# A minibinder against an EthD domain-containing protein

The target, a bacterial EthD domain-containing protein: MLGSKPYLLVRASLDPSVMEDFQRWYGEIHLPHMMDIPGIVRAYRTDWTRGGTNWAAFYEFDNEESIQEALASPQARVARLDWERWLPHVSELTVEVYASLSPLPTYHHWN

The starting minibinder, 76 residues long: DYFDRIPPEYTVYSSTEIIDARDIDIWDILLDGYKEAKRIIKDSGLNLDYIVRVTYKAKLGIAILRSLIFIPKDLQ

In silico complex, binder last:
Amino acid sequence: MLGSKPYLLVRASLDPSVMEDFQRWYGEIHLPHMMDIPGIVRAYRTDWTRGGTNWAAFYEFDNEESIQEALASPQARVARLDWERWLPHVSELTVEVYASLSPLPTYHHWN
Amino acid sequence: DYFDRIPPEYTVYSSTEIIDARDIDIWDILLDGYKEAKRIIKDSGLNLDYIVRVTYKAKLGIAILRSLIFIPKDLQ
């Protein structure tokens, strides 16, 4: 159940022509950088297609107090800079912090 | 749709700001939004959940949208 921890949600509308290369890069480069961020404790990836986006990942923060430490960290800056190579292929990129969530569909209910 | 929209019956307050991000780290925008959301909740005294949303849209060029969205944690 995802509803008891704060989350960072990243959603993107990527050019489909780069999606395979993007997913490989994500697993090899970006995900390790995200998991290095202090206070990030779990990560999930999906082929989300709702709301005009076609890729999404979300990350659990350990607790609400960890959010500031995480976002201010040099590791978060590295993770943000990771995206620069992809911006020419991105029509929309959304980053969201959810402080606490109502129960959401499980990961398996998201497309 | 909890990811793209908050149902109107759950929204207490929301605001959206357009930011020229040419010289601003998007994480700084997100962090500042988080701090502002915490301050608003503290000042309100309400039991609120919140979302800080930062969006880059290529059609807007270098502009970034920042939204603060507040919803009640308990509607019962």

The binder's second strand pairs through backbone hydrogen bonds with the target strand running from S91 to A99. Beside it, the binder's first helix lies against a largely helical target surface that includes E64, Q68, L71 and R80. All structures and binding effects here are computed rather than measured.

## The paired strand and the early loops

Q: Does V54M impair the binder's predicted binding to the target?

A: Yes, predicted binding is severely impaired. The binder's V54 shares a backbone hydrogen bond with target V95, whereas methionine only grazes target V95, E96 and V97. The pose shifts, and hydrogen bonds to target T94 and S91 disappear too. The longer side chain probably disrupts the strand pairing, and the starting design stays.

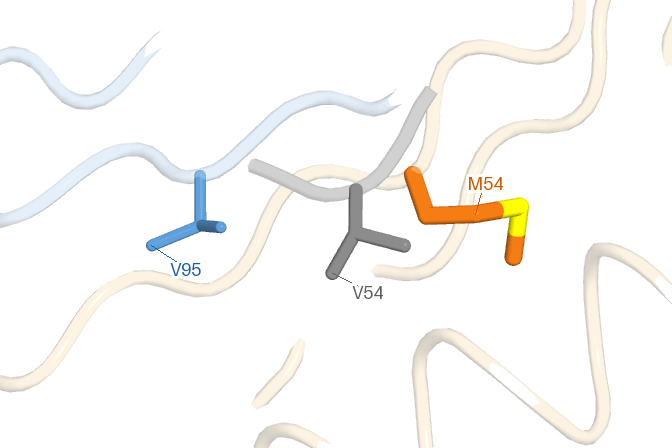
V54M near target V95, with the old binder laid onto the new pose, the old side chain gray, the new one orange and the target blue. Dashes in these pictures mark polar contacts in a single prediction; the discussion ignores those that don't recur across predictions.

Q: What is the binding outcome of F3V?

A: No meaningful shift is predicted. Neither side chain at this binder loop position keeps a steady contact with the target. New contacts elsewhere, including salt bridges to target R77, bring no clear benefit, so the mutation is left behind.

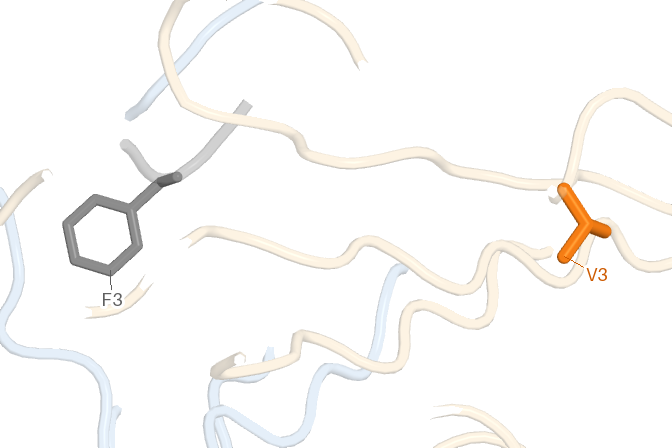
F3V, with the old binder laid onto the new pose and no target residue close enough to draw.

Q: After D25W, does the binder attach better than before?

A: No, it is predicted to attach less well. The binder's D25, just ahead of its first helix, forms a salt bridge with target R80. Tryptophan instead lies against target R80, L81 and E84, while binder L31 loses touch with target Q68. Its bulk may disturb how the helix sits.

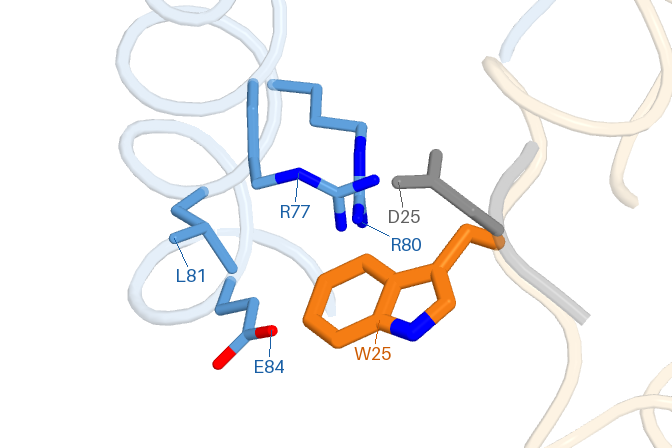
D25W beside target R77, R80, L81 and E84.

## The second strand and the loop beyond it

Q: Does A58N impair binding?

A: No, predicted binding is left intact. In the loop after the binder's second strand, asparagine keeps alanine's backbone hydrogen bond with target S91 and adds hydrogen bonds to the backbone of target L87 and V90. These may only repay the cost of removing a polar group from water. The mutation is not kept.

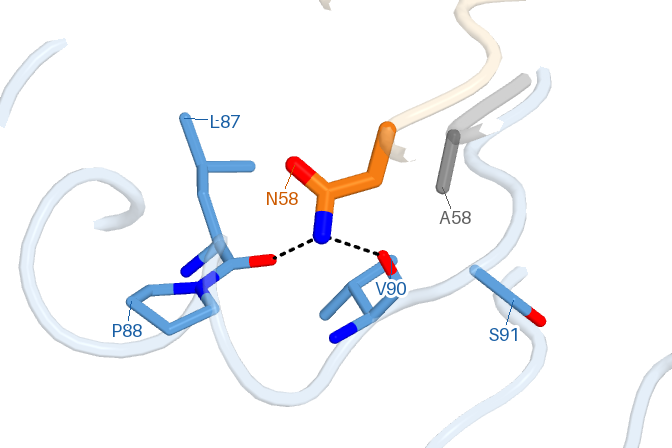
A58N beside target L87, P88, V90 and S91.

Q: What does K57D do to binding?

A: An improvement is predicted, making this the best design so far. At the end of the binder's strand, lysine rests against target E92, whereas aspartate merely brushes target S91. Elsewhere, binder Y2 gains contact with target Y98, and binder Y34 loses its hydrogen bond to the backbone of target E64. These contacts do not clearly explain the gain.

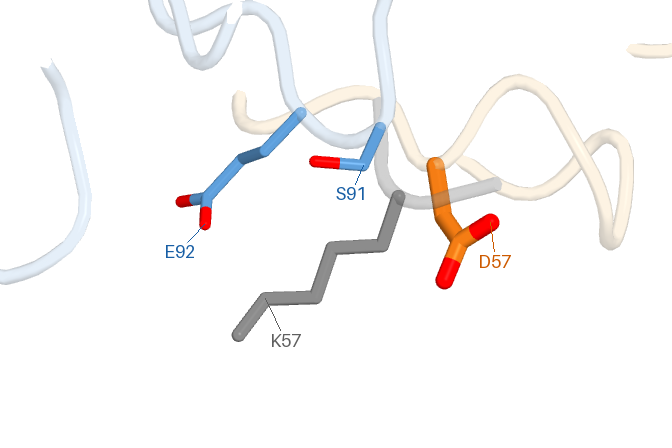
K57D beside target S91 and E92.

Q: With K57D carried forward, does R53H make the binder attach better?

A: No, weaker attachment is predicted. The binder's strand residue R53 forms a salt bridge with target E96, despite lying near the positive target R11. Histidine still touches target T94 and E96 but offers a hydrogen bond in place of the salt bridge. The charge pair appears to outweigh the nearby repulsion.

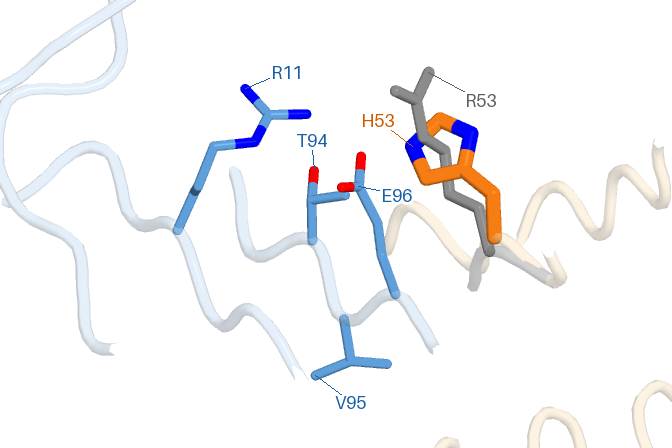
R53H beside target R11, T94, V95 and E96.

## Around the target's R80, S91 and L93

Q: Does D25G impair binding?

A: No, modelled binding holds steady, and the best design so far is unchanged. Glycine gives up the salt bridge to target R80 and makes no lasting contact. That bridge therefore seems dispensable, which points to bulk as the trouble with tryptophan here.

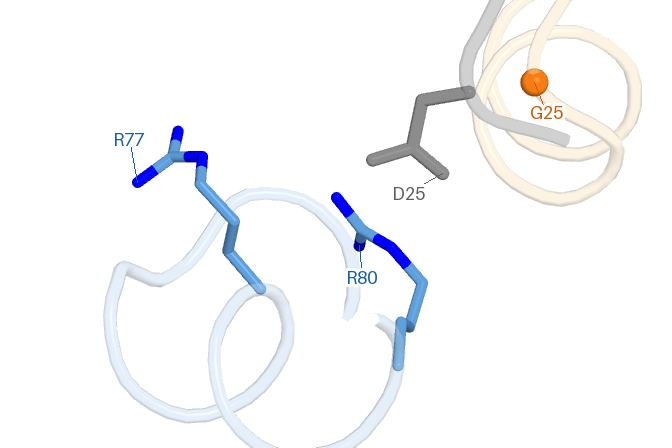
D25G near target R77 and R80.

Q: What is the binding outcome of D23N?

A: No meaningful shift is computed. This binder loop position has no stable target contact as either aspartate or asparagine, so its charge probably matters little. Aspartate stays.

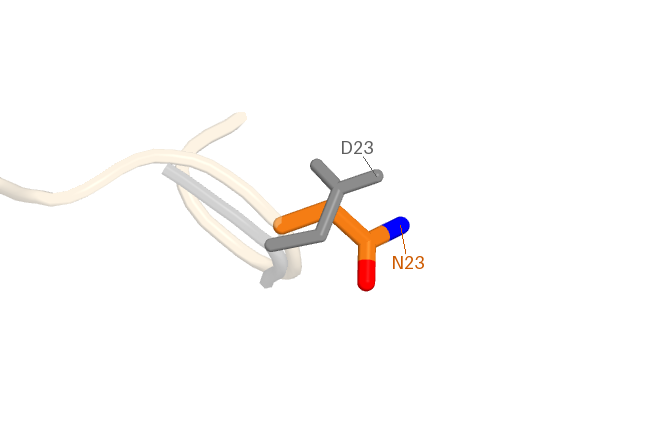
D23N, with no target residue close enough to draw.

Q: After A58P, does the binder attach better than before?

A: Yes, it is predicted to attach better, and A58P joins K57D. In the best design so far, binder A58 only skims target L87, V90 and S91, whereas proline nestles against them, although binder T55 loses its hydrogen bond to target T94. The ring may fill this spot and stiffen the loop in a way asparagine cannot.

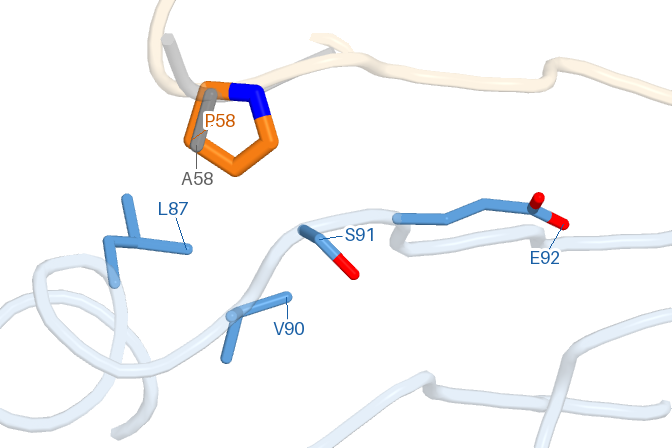
A58P beside target L87, V90, S91 and E92.

Q: Does I26V weaken binding?

A: No, predicted binding is preserved. At the start of the binder's helix, I26 leans on target L93, and the shorter valine loses that contact. A new contact between binder Y56 and target L87 may compensate. Isoleucine stays.

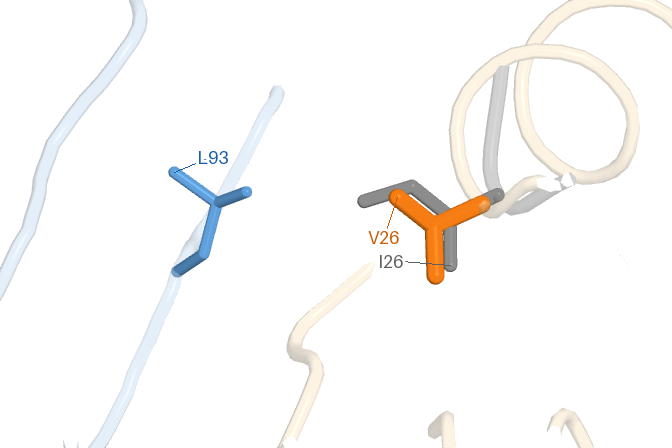
I26V near target L93.

Q: What is the binding outcome of I26G?

A: A reduction is predicted. Glycine loses target L93 and only grazes target R80. Binder Y56 also parts from target L93, and binder I51 and F70 from target L101. Since valine is tolerated without reaching target L93, the likelier cause is that glycine loosens the helix and the surrounding packing.

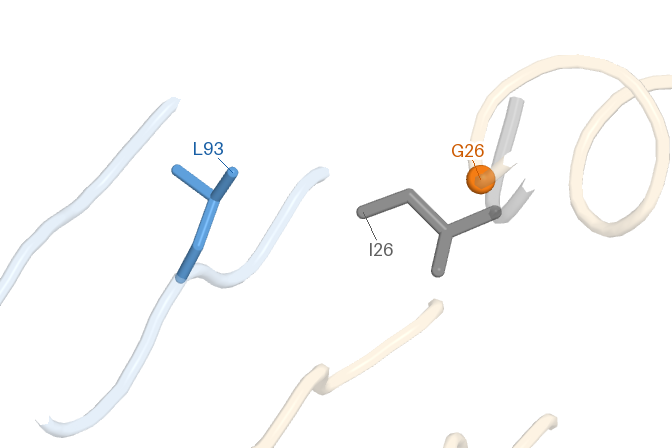
I26G near target L93.

## The loops at the rim

Q: Does R5E impair binding?

A: No, computed binding is left intact. The binder's loop residue R5 lies against target W110, while glutamate just brushes target P105. Tolerance of a charge reversal suggests that this contact with the target's tail contributes little. The mutation is not kept.

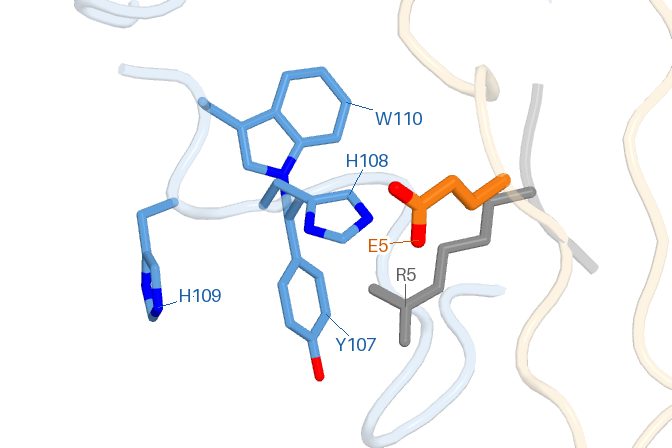
R5E near target Y107, H108, H109 and W110.

Q: What does E9W do to binding?

A: This step brings no meaningful predicted shift. Neither residue in this binder loop engages the target steadily, so the large aromatic ring apparently finds nothing to bury itself against. Glutamate stays.

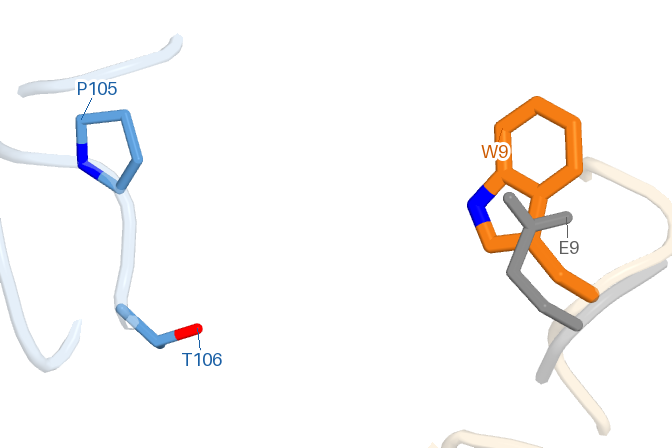
E9W near target P105 and T106.

Q: After D25N, does the binder attach better than before?

A: No, it is expected to attach about as before. Asparagine still touches target R80 but cannot form aspartate's salt bridge. As with glycine, losing the charge seems to cost little, and the best design so far stands.

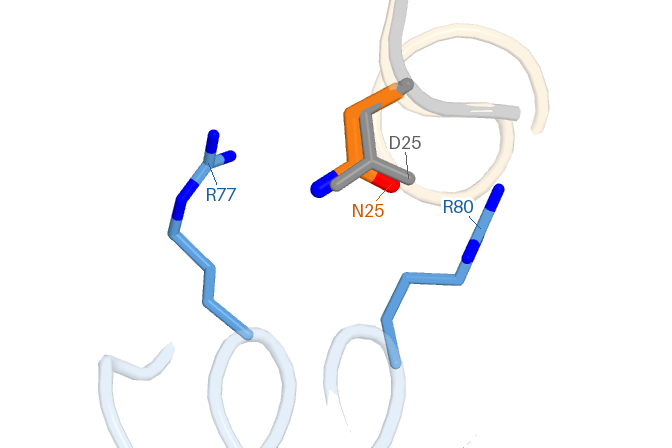
D25N beside target R77 and R80.

Q: Does Y2E impair binding?

A: No, predicted binding is much the same. The binder's Y2 rests against target Y98 and L104, whereas glutamate makes only glancing contact with target R11 and R50. The aromatic contacts near the binder's N-terminus thus look optional, though tyrosine stays.

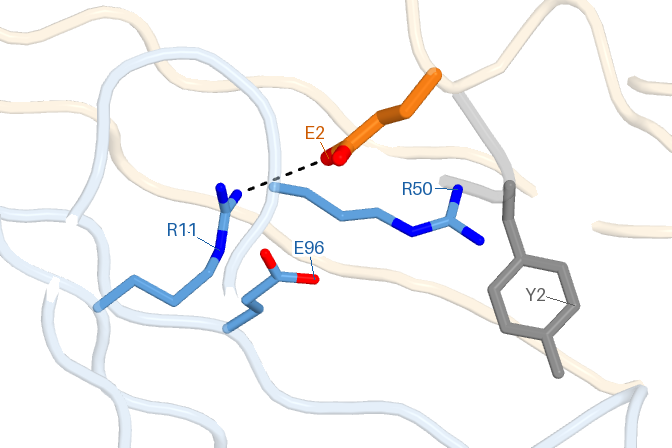
Y2E near target R11, R50 and E96, with the old binder laid onto the new pose.

## Where strand and helix meet the target's V95 and V97

Q: What is the binding outcome of V54F?

A: A reduction is predicted. Phenylalanine keeps valine's backbone hydrogen bond and packing with target V95, but binder I26 and Y56 both lose contact with target L93. Together with V54M, this suggests that larger side chains here push neighbouring parts of the interface out of place.

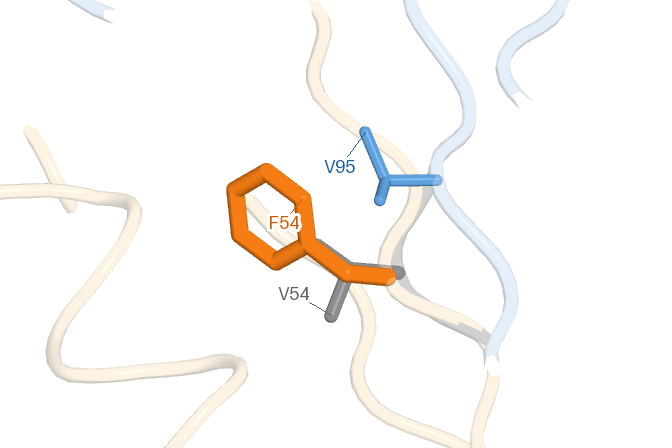
V54F beside target V95.

Q: After L30V, does the binder attach better than before?

A: No, modelled attachment is about as before. The binder's helix residue L30 reaches target L71, V95 and V97, while valine reaches only V95. A smaller hydrophobic side chain seems sufficient, but it is not carried forward.

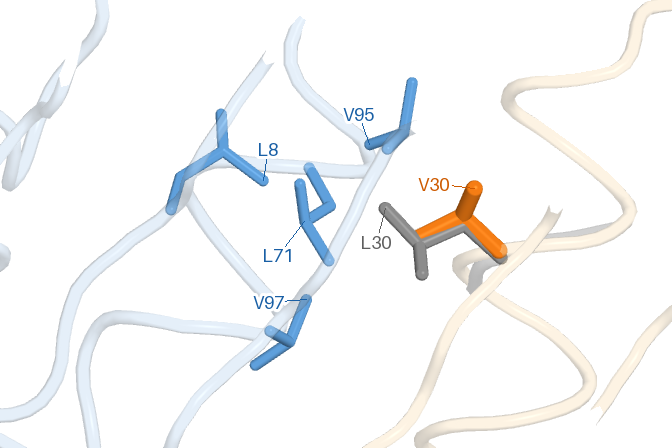
L30V near target L8, L71, V95 and V97.

Q: Does Y34V impair binding?

A: No, it improves predicted binding and is kept. On the binder's helix, tyrosine lies against target I67 and Q68. Valine instead meets target V97, and binder K38 gains contact with target Q68. The compact side chain may let the helix settle more snugly.

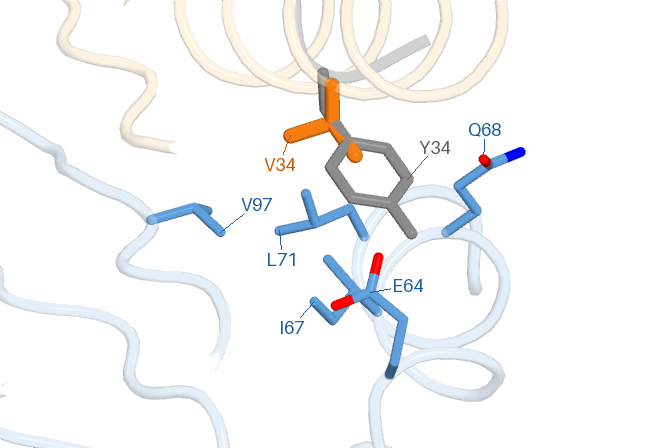
Y34V among target E64, I67, Q68, L71 and V97.

## The interface as a whole

The best design overall carries Y34V, K57D and A58P. Its interface is confidently modelled, and it is predicted to bind far better than the start.

Its sequence: DYFDRIPPEYTVYSSTEIIDARDIDIWDILLDGVKEAKRIIKDSGLNLDYIVRVTYDPKLGIAILRSLIFIPKDLQ

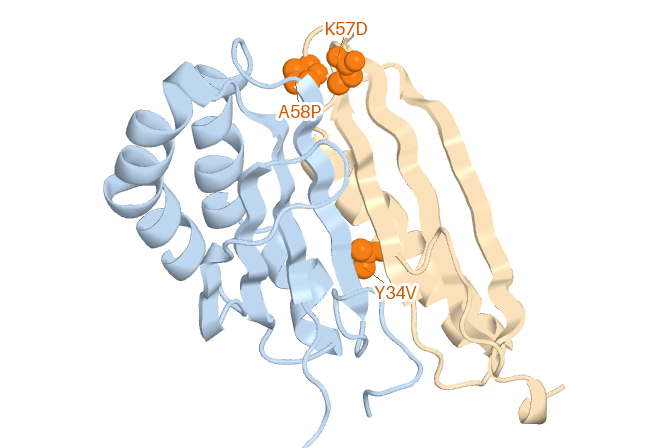
The final complex, with the target pale blue, the binder pale orange and the side chains that differ from the start as orange spheres.

The predictions favor a binder strand whose Y50, V52, V54 and Y56 pair with the backbone of target A99, V97, V95 and L93. Along that stretch of the binder, they prefer a compact valine at 54, arginine at 53 to meet target E96, aspartate over lysine at 57, and proline at 58 against target L87, V90 and S91.

On the binder's helix, the favored design presents a hydrophobic face made of I26, W27, L30, L31 and a small V34, with K38 forming a salt bridge to target E64. The roles of binder W27, L31 and K38 rest on modelled contacts alone. The binder's early loops tolerate most of the mutations tried. The predictions argue against bulky side chains at binder positions 25 and 54, glycine at 26, and giving up the salt bridge at 53.